# A helical minibinder against a VapC toxin from Pyrococcus kukulkanii

The surface covered by the binder is formed by several helices and their adjoining loops, and it mixes hydrophobic side chains with lysines and glutamates. It belongs to a VapC family toxin of a type II toxin-antitoxin system from Pyrococcus kukulkanii. The 71-residue minibinder meets it mainly through its second and third helices.

Target sequence, possibly one domain of the protein: MYDVNVFIYWLTSHPEFGKKAKMWIKRMERGGEYITSSLTLYEVAVIISGLVNKSLRDREFLEKTLTPLLEIQNLRIEPLLKQDFVNALSIAKKYKLDLEDSLHLSRGN

Starting binder: MREMRRLVKRLKELRKKAKLSKNFRSFVEQILKNAEEFIREGGSSSSERSSILFALEQMIENSSEILKKQQ

Predicted starting complex, target first:
């Protein structure tokens, strides 16, 4: 699972964890294949909006928050598929996880 | 790059004028460090530029709000 917190620490320039997060982003951009889901984009937007007291209806905020993520080289952002939800329901039941965590696990995130 | 330098200057002014909490100031310092490093290295990563610009803009807005309430 690619950790949503890495993207949060990166975008906020977190004083403790931001440097390590920045190095992870740079590592991805230097080469290789990295995959995350579009669920990650939604989760980042929700968390950042809460941290900075912005509405998810604020179009400019959304664009400025998500643009850095959409520009990361070598990071593929894949859509959520019907099968991902089918798998997530099974995972949520088996491991007693909420939907969000189950979707990440079903994608191998 | 010219926009990033302008935002760095603005945030430095706000840091000096506004009475910022210790925790909030630590975010401001890290953002400024990231931005100045990116400028110094002649950074070309569009994702890093966009991330730094977002952080600068957001912190400028928040710092400006704090200063306004202190006046």
């Amino acid at each position: 699972m690619y950790d949503v917190n890495v993207f949060i620490y990166w975008l906020t320039s977190h004083p403790e964890f931001g440097k390590k997060a920045k190095m992870w982003i740079k590592r991805m951009e230097r080469g290789g294949e990295y995959i995350t889901s579009s669920l990650t984009l939604y989760e980042v937007a929700v968390i950042i909006s809460g941290l900075v007291n912005k509405s998810l209806r604020d179009r400019e905020f959304l664009e400025k928050t998500l643009t850095p993520l959409l520009e990361i080289q070598n990071l593929r952002i894949e859509p959520l598929l019907k099968q991902d939800f089918v798998n997530a329901l099974s995972i949520a039941k088996k491991y007693k996880l909420d939907l969000e965590d189950s979707l990440h696990l079903s994608r191998g995130n | 790059m010219r926009e990033m330098r302008r935002l760095v200057k603005r945030l430095k002014e706000l840091r000096k004028k506004a009475k910022l909490s210790k925790n909030f100031r630590s975010f401001v310092e890290q953002i400024l460090k990231n931005a100045e490093e990116f400028i110094r290295e002649g950074g070309s990563s569009s994702s890093e530029r966009s991330s730094i610009l977002f952080a600068l803009e957001q912190m400028i807005e928040n710092s400006s709000e704090i200063l306004k309430k202190q006046q």

Every structure and outcome here reflects how a computational model sees the interface, and none comes from an experiment.

At the start, binder helix 2 lies along the target loop S13–P15 and reaches target K22. Helix 3 runs from target W10, E29 and E71 across to I48, V52 and F61. Each step makes one or two substitutions in the best design so far and is compared with that design.

## The loop contacts and the hydrophobic face

Step 1 combines Q30->H with S47->W, and predicted affinity is much lower. Binder Q30 rests on target S13 and P15, while S47 sits against target W10, E71 and I72 and hydrogen-bonds to E29. The variant has no reliable modelled pose. An indole may be too large for the space the serine fills, but the histidine could also contribute.

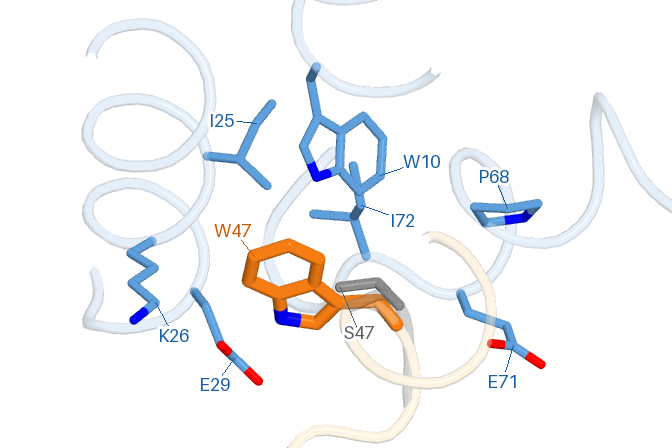
S47->W near target W10, E29, E71 and I72, with the old side chain in gray, the new one in orange and target residues in blue. Dashes in these pictures mark polar contacts in a single prediction; the text follows the consensus of the predictions, so the two can differ.

In step 2, F54->K sharply lowers predicted affinity. The phenylalanine, on helix 3, packs against target I48, F61, K64 and T65, and without it the model cannot place the binder with confidence. Lysine probably fails to cover this largely hydrophobic patch, and it brings a positive charge close to target K64.

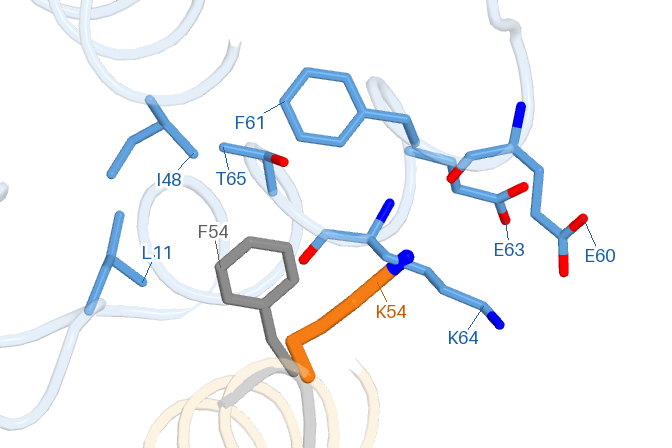
F54->K, overlaid on the earlier design's pose, with target I48, F61, K64 and T65.

Step 3, N34->Q, also gives much lower predicted affinity. Binder N34 hydrogen-bonds to target S13 from helix 2. Glutamine keeps the amide but carries it one carbon farther out, and no dependable complex results, which suggests that reach matters here.

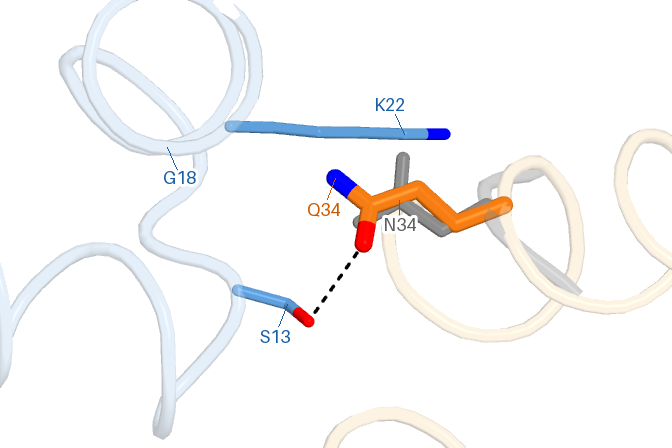
N34->Q with target S13, G18 and K22.

With Q58->R and E61->I in step 4, predicted affinity falls steeply. Binder Q58 lies against target V52, and E61 forms a salt bridge with target K54. The pair removes an acid and adds a base near that lysine, a plausible penalty, although the new pose is too uncertain to separate the two effects.

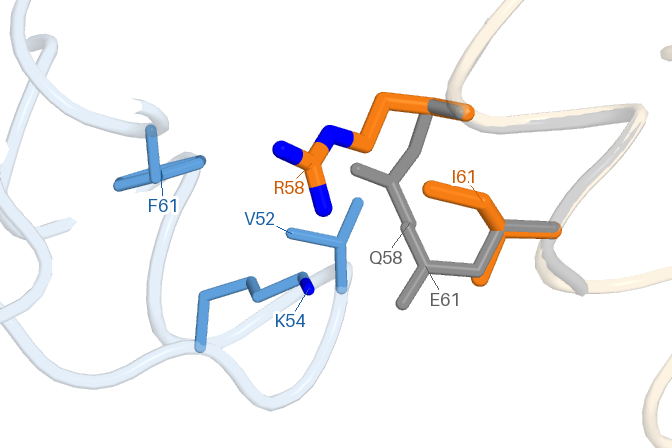
Q58->R and E61->I, overlaid on the earlier design's pose, with target V52, K54 and F61.

## Around target E71 and the S13 loop

Step 5 introduces S46->K, and predicted affinity is higher. At the start of helix 3, the serine only grazes target E71. The lysine packs along that glutamate and forms a salt bridge with it, so length and complementary charge likely explain the gain. K46 is carried forward.

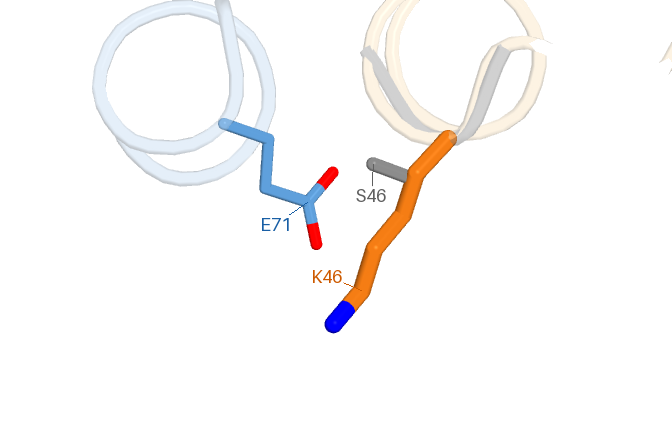
S46->K beside target E71.

Step 6 pairs S26->T with A55->D, for a much lower predicted affinity. Binder S26 rests on target P15, and A55 makes only glancing contact with target L11 and S13. No trustworthy pose emerges. Enclosing an aspartate near a leucine could be costly, but the added branch of threonine is not ruled out.

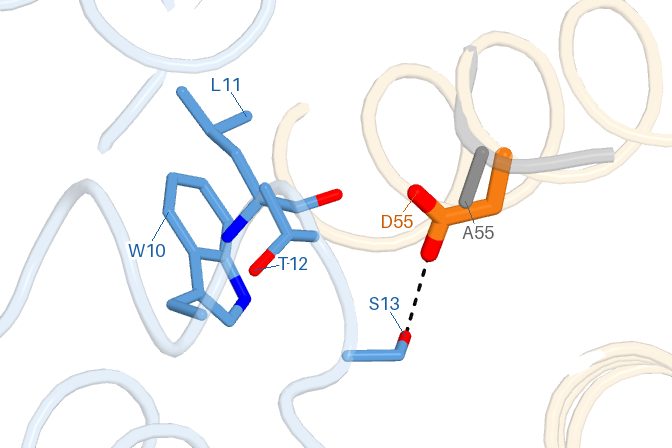
A55->D with target W10, L11, T12 and S13.

F27->Y in step 7 leaves predicted affinity about the same. Both rings pack on target T12, H14 and P15, so the hydroxyl seems to be tolerated without adding much. Binder N34 gains a hydrogen bond to target K22, with no clear benefit, and F27 stays.

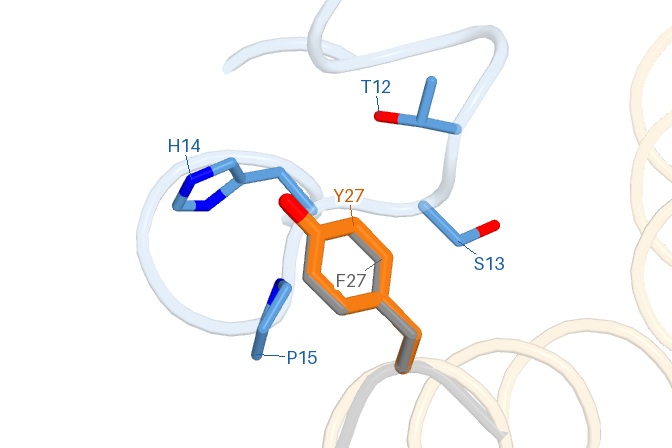
F27->Y along target T12, S13, H14 and P15.

In step 8, S47->V makes predicted affinity much lower. Valine cannot make the serine's hydrogen bond to target E29, and its branched side chain needs more room among target W10, E71 and I72. Either could matter, and the model offers no firm pose to distinguish them.

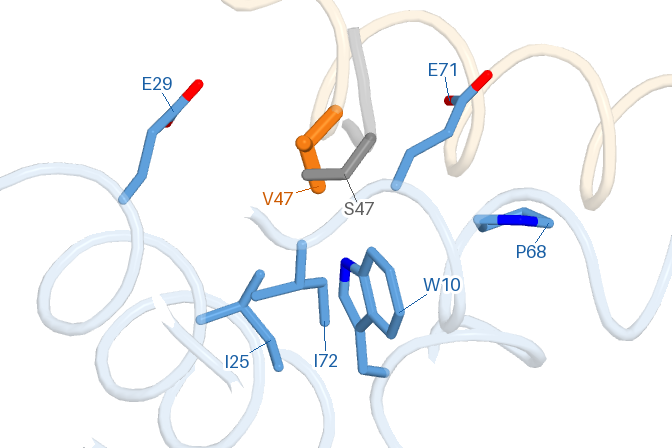
S47->V among target W10, E29, E71 and I72.

Step 9 makes F27->I and K46->Y, and predicted affinity drops far below that of the best design so far. The variant gives up both the flat ring on target T12, H14 and P15 and the charge paired with target E71. Its placement is uncertain, and neither loss can be singled out.

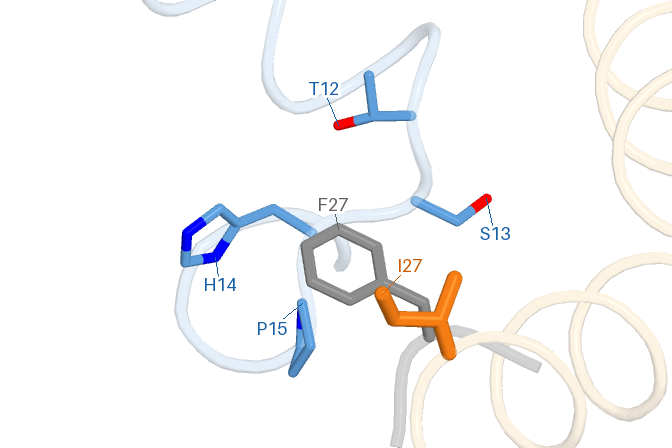
F27->I with target T12, S13, H14 and P15.

Predicted affinity is higher in step 10, which joins S47->A to S50->H. Alanine keeps the packing on target W10, E71 and I72 but loses the hydrogen bond to E29. Histidine retains the serine's contact with target P68 and hydrogen bond to E71, and also reaches T67. Elsewhere, binder N34 gains a hydrogen bond to target K22, and binder S51 trades contact with target P68 for a hydrogen bond to the backbone of W10.

Neither substitution can take sole credit, and both are kept. Since the bond from position 47 to target E29 is dispensable here, crowding becomes the likelier explanation for the valine result.

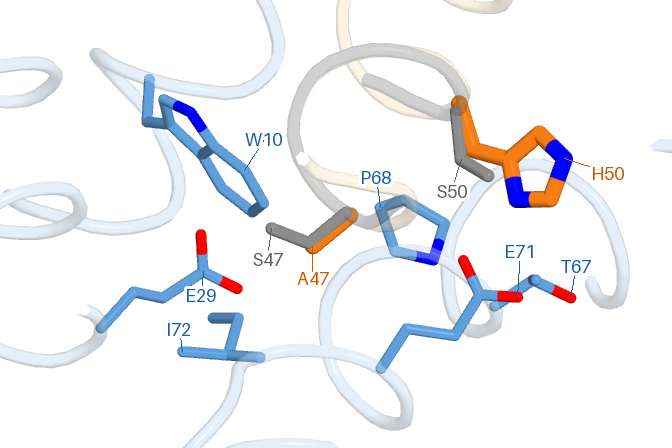
S47->A and S50->H with target W10, E29, T67, P68, E71 and I72.

Step 11, A47->T with E48->Q, yields much lower predicted affinity. Binder A47 fits against target W10, E71 and I72, while E48 hydrogen-bonds to target W10 and lies against K22. The model finds no convincing arrangement for the variant. Threonine branches as valine does, which fits the crowding explanation, but removing an acid beside a lysine may hurt as well.

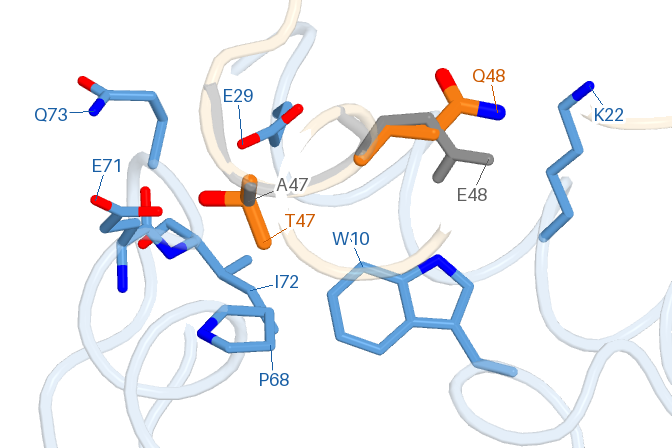
A47->T and E48->Q, overlaid on the earlier design's pose, with target W10, K22, E29, E71 and I72.

For F27->L and K46->S in step 12, predicted affinity is again much lower. Where phenylalanine packs on target H14 and P15, leucine merely brushes T12 and S13. Binder S26 and Q30 lose their packing on this loop too, although Q30 gains a hydrogen bond to the backbone of target S13. Serine at 46 still touches and hydrogen-bonds to target E71 but cannot form the salt bridge. A new salt bridge from binder E48 to target K22 does not offset these changes. The looser loop packing suggests a role for the aromatic ring, though the lysine is lost at the same time.

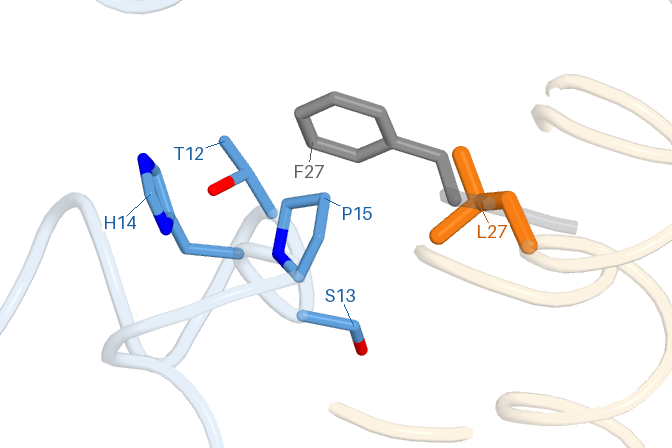
F27->L with target T12, S13, H14 and P15.

## Where the binder helices meet target W10 to K22

Step 13 tries N34->Q with A55->V, and predicted affinity is far lower. Binder N34 now hydrogen-bonds to both target S13 and K22, and A55 remains in light contact with target L11 and S13. The variant cannot be positioned reliably. Glutamine alone is already poorly tolerated in step 3, so this says little about valine at 55.

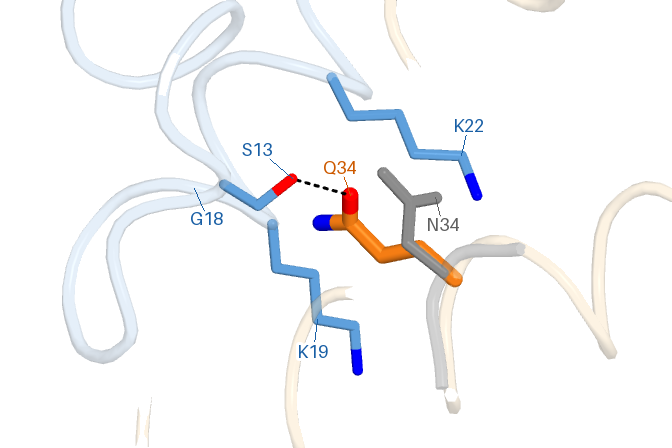
N34->Q with target S13, G18, K19 and K22.

In step 14, S51->A and M59->Y raise predicted affinity. Alanine gives up the serine's hydrogen bond to the backbone of target W10, stays packed on that residue and adds contact with P68. Methionine has no steady partner on the target, whereas tyrosine hydrogen-bonds to the backbone of T12. A small nonpolar group between two rings and a long polar reach to the backbone are both plausible gains, but they are not tested separately. Both are carried forward.

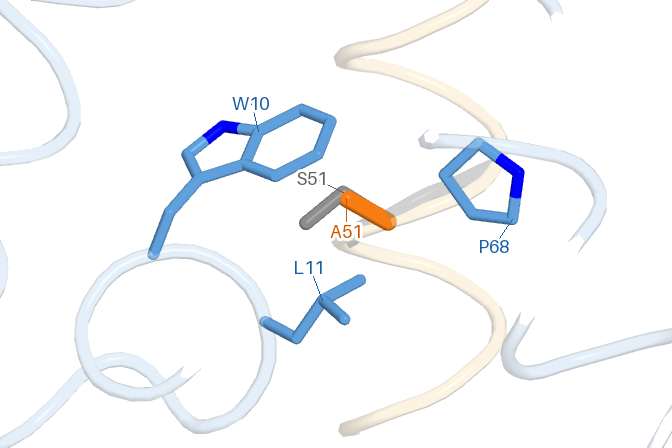
S51->A with target W10, L11 and P68.

Step 15 brings N34->M and F54->W, with lower predicted affinity. Methionine packs on target K19 and K22 in place of the asparagine's hydrogen bonds to S13 and K22. Tryptophan keeps contact with target I48, K64 and T65, adds L11, T12 and V52, and hydrogen-bonds to T65, but it loses F61. The wider contact does not produce a net gain. The missing bonds at 34 may be responsible, so the value of tryptophan alone remains open.

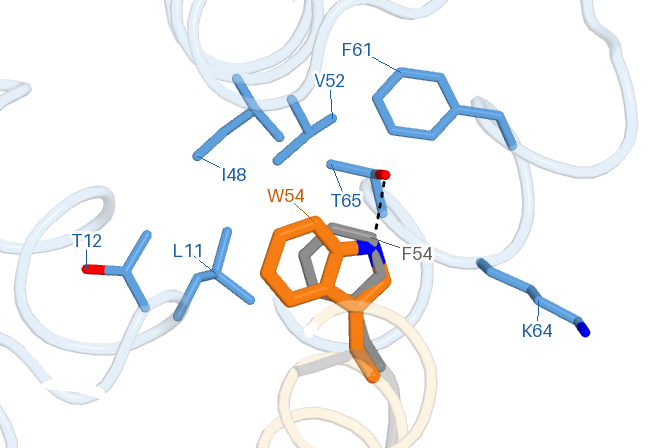
F54->W with target L11, T12, I48, V52, F61, K64 and T65.

## The rim and the polar contacts of helix 2

Predicted affinity is essentially unchanged by N62->Y in step 16. The asparagine lies at the edge of the interface, just within reach of target V52, and the tyrosine makes no lasting contact. The ring apparently finds nothing to rest on, and N62 is retained.

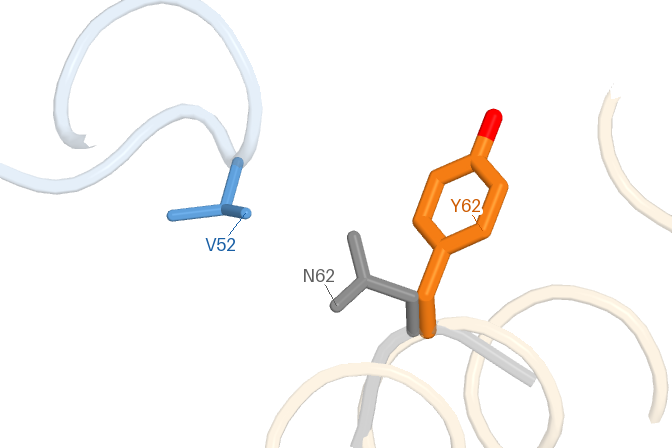
N62->Y near target V52.

Step 17, N34->V, lowers predicted affinity by a large margin. Valine scarcely reaches target S13 and K22 and cannot hydrogen-bond to them through its side chain. Binder E37 also loses its salt bridge to target K22, while binder H50 picks up contact with target T67. Together with the glutamine and methionine variants, this suggests that position 34 needs both polarity and the right length.

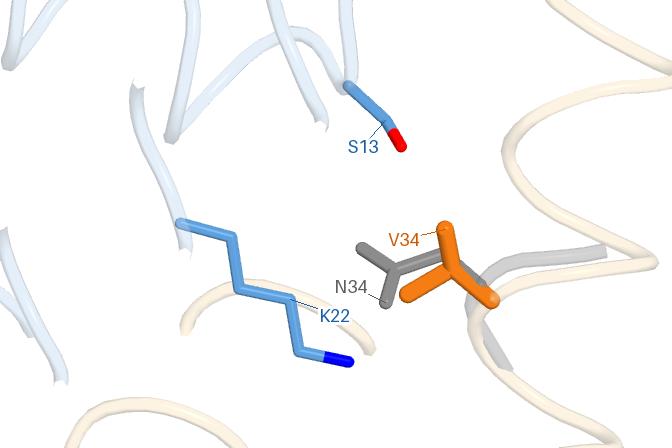
N34->V with target S13 and K22.

Step 18 combines A51->F and E57->D, and predicted affinity is much lower. Binder A51 is tucked against target W10 and P68, and E57 forms a salt bridge with target K64. No credible pose is obtained. A phenyl ring may overfill the alanine's space, and the shorter aspartate may reach the lysine less well.

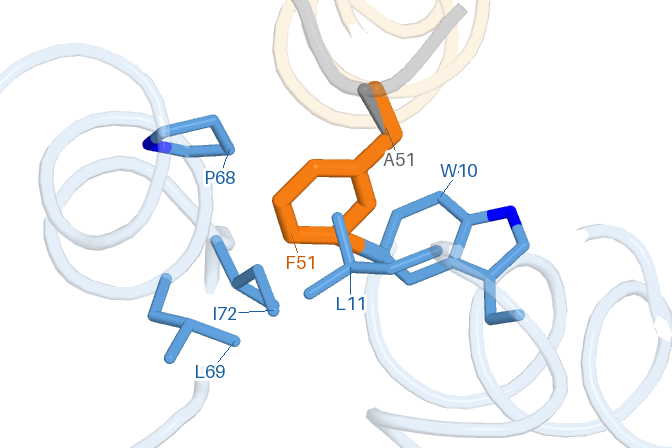
A51->F with target W10, L11, P68, L69 and I72.

## The complete interface

The best design overall comes from step 14 and carries S46->K, S47->A, S50->H, S51->A and M59->Y. Its predicted affinity is much higher than that of the starting binder, and its interface is modelled with confidence.

Final binder: MREMRRLVKRLKELRKKAKLSKNFRSFVEQILKNAEEFIREGGSSKAERHAILFALEQYIENSSEILKKQQ

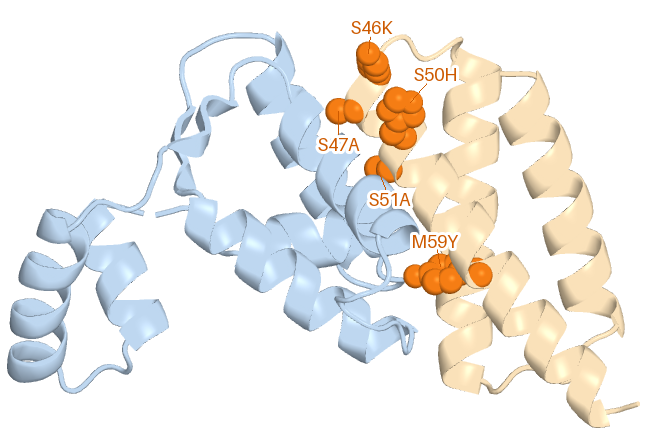
The whole final complex, with the target in pale blue, the binder in pale orange and side chains that differ from the start as orange spheres.

The predictions favor small side chains where helix 3 crosses target W10, with alanine at binder positions 47 and 51. Beside them, lysine at 46 pairs with target E71, and histidine at 50 bonds to the same glutamate while covering P68. Farther along, phenylalanine at 54 covers the patch around target I48 and F61, and tyrosine at 59 reaches the backbone of T12. Of the substitutions kept, only the lysine is supported by a step of its own.

On helix 2, the predictions favor phenylalanine or tyrosine at 27 against the target's H14–P15 loop, and asparagine at 34 between target S13 and K22. Binder glutamates 37, 41, 57 and 61 pair with target lysines 22, 26, 64 and 54 respectively, although none is tested alone.

The clearest things to avoid are branching at 47, a lysine at 54, and a longer or nonpolar side chain at 34. Paired substitutions argue more tentatively against bulk at 51, a charge at 55, an aliphatic residue at 27, and removing or shortening the acids that face the target's lysines.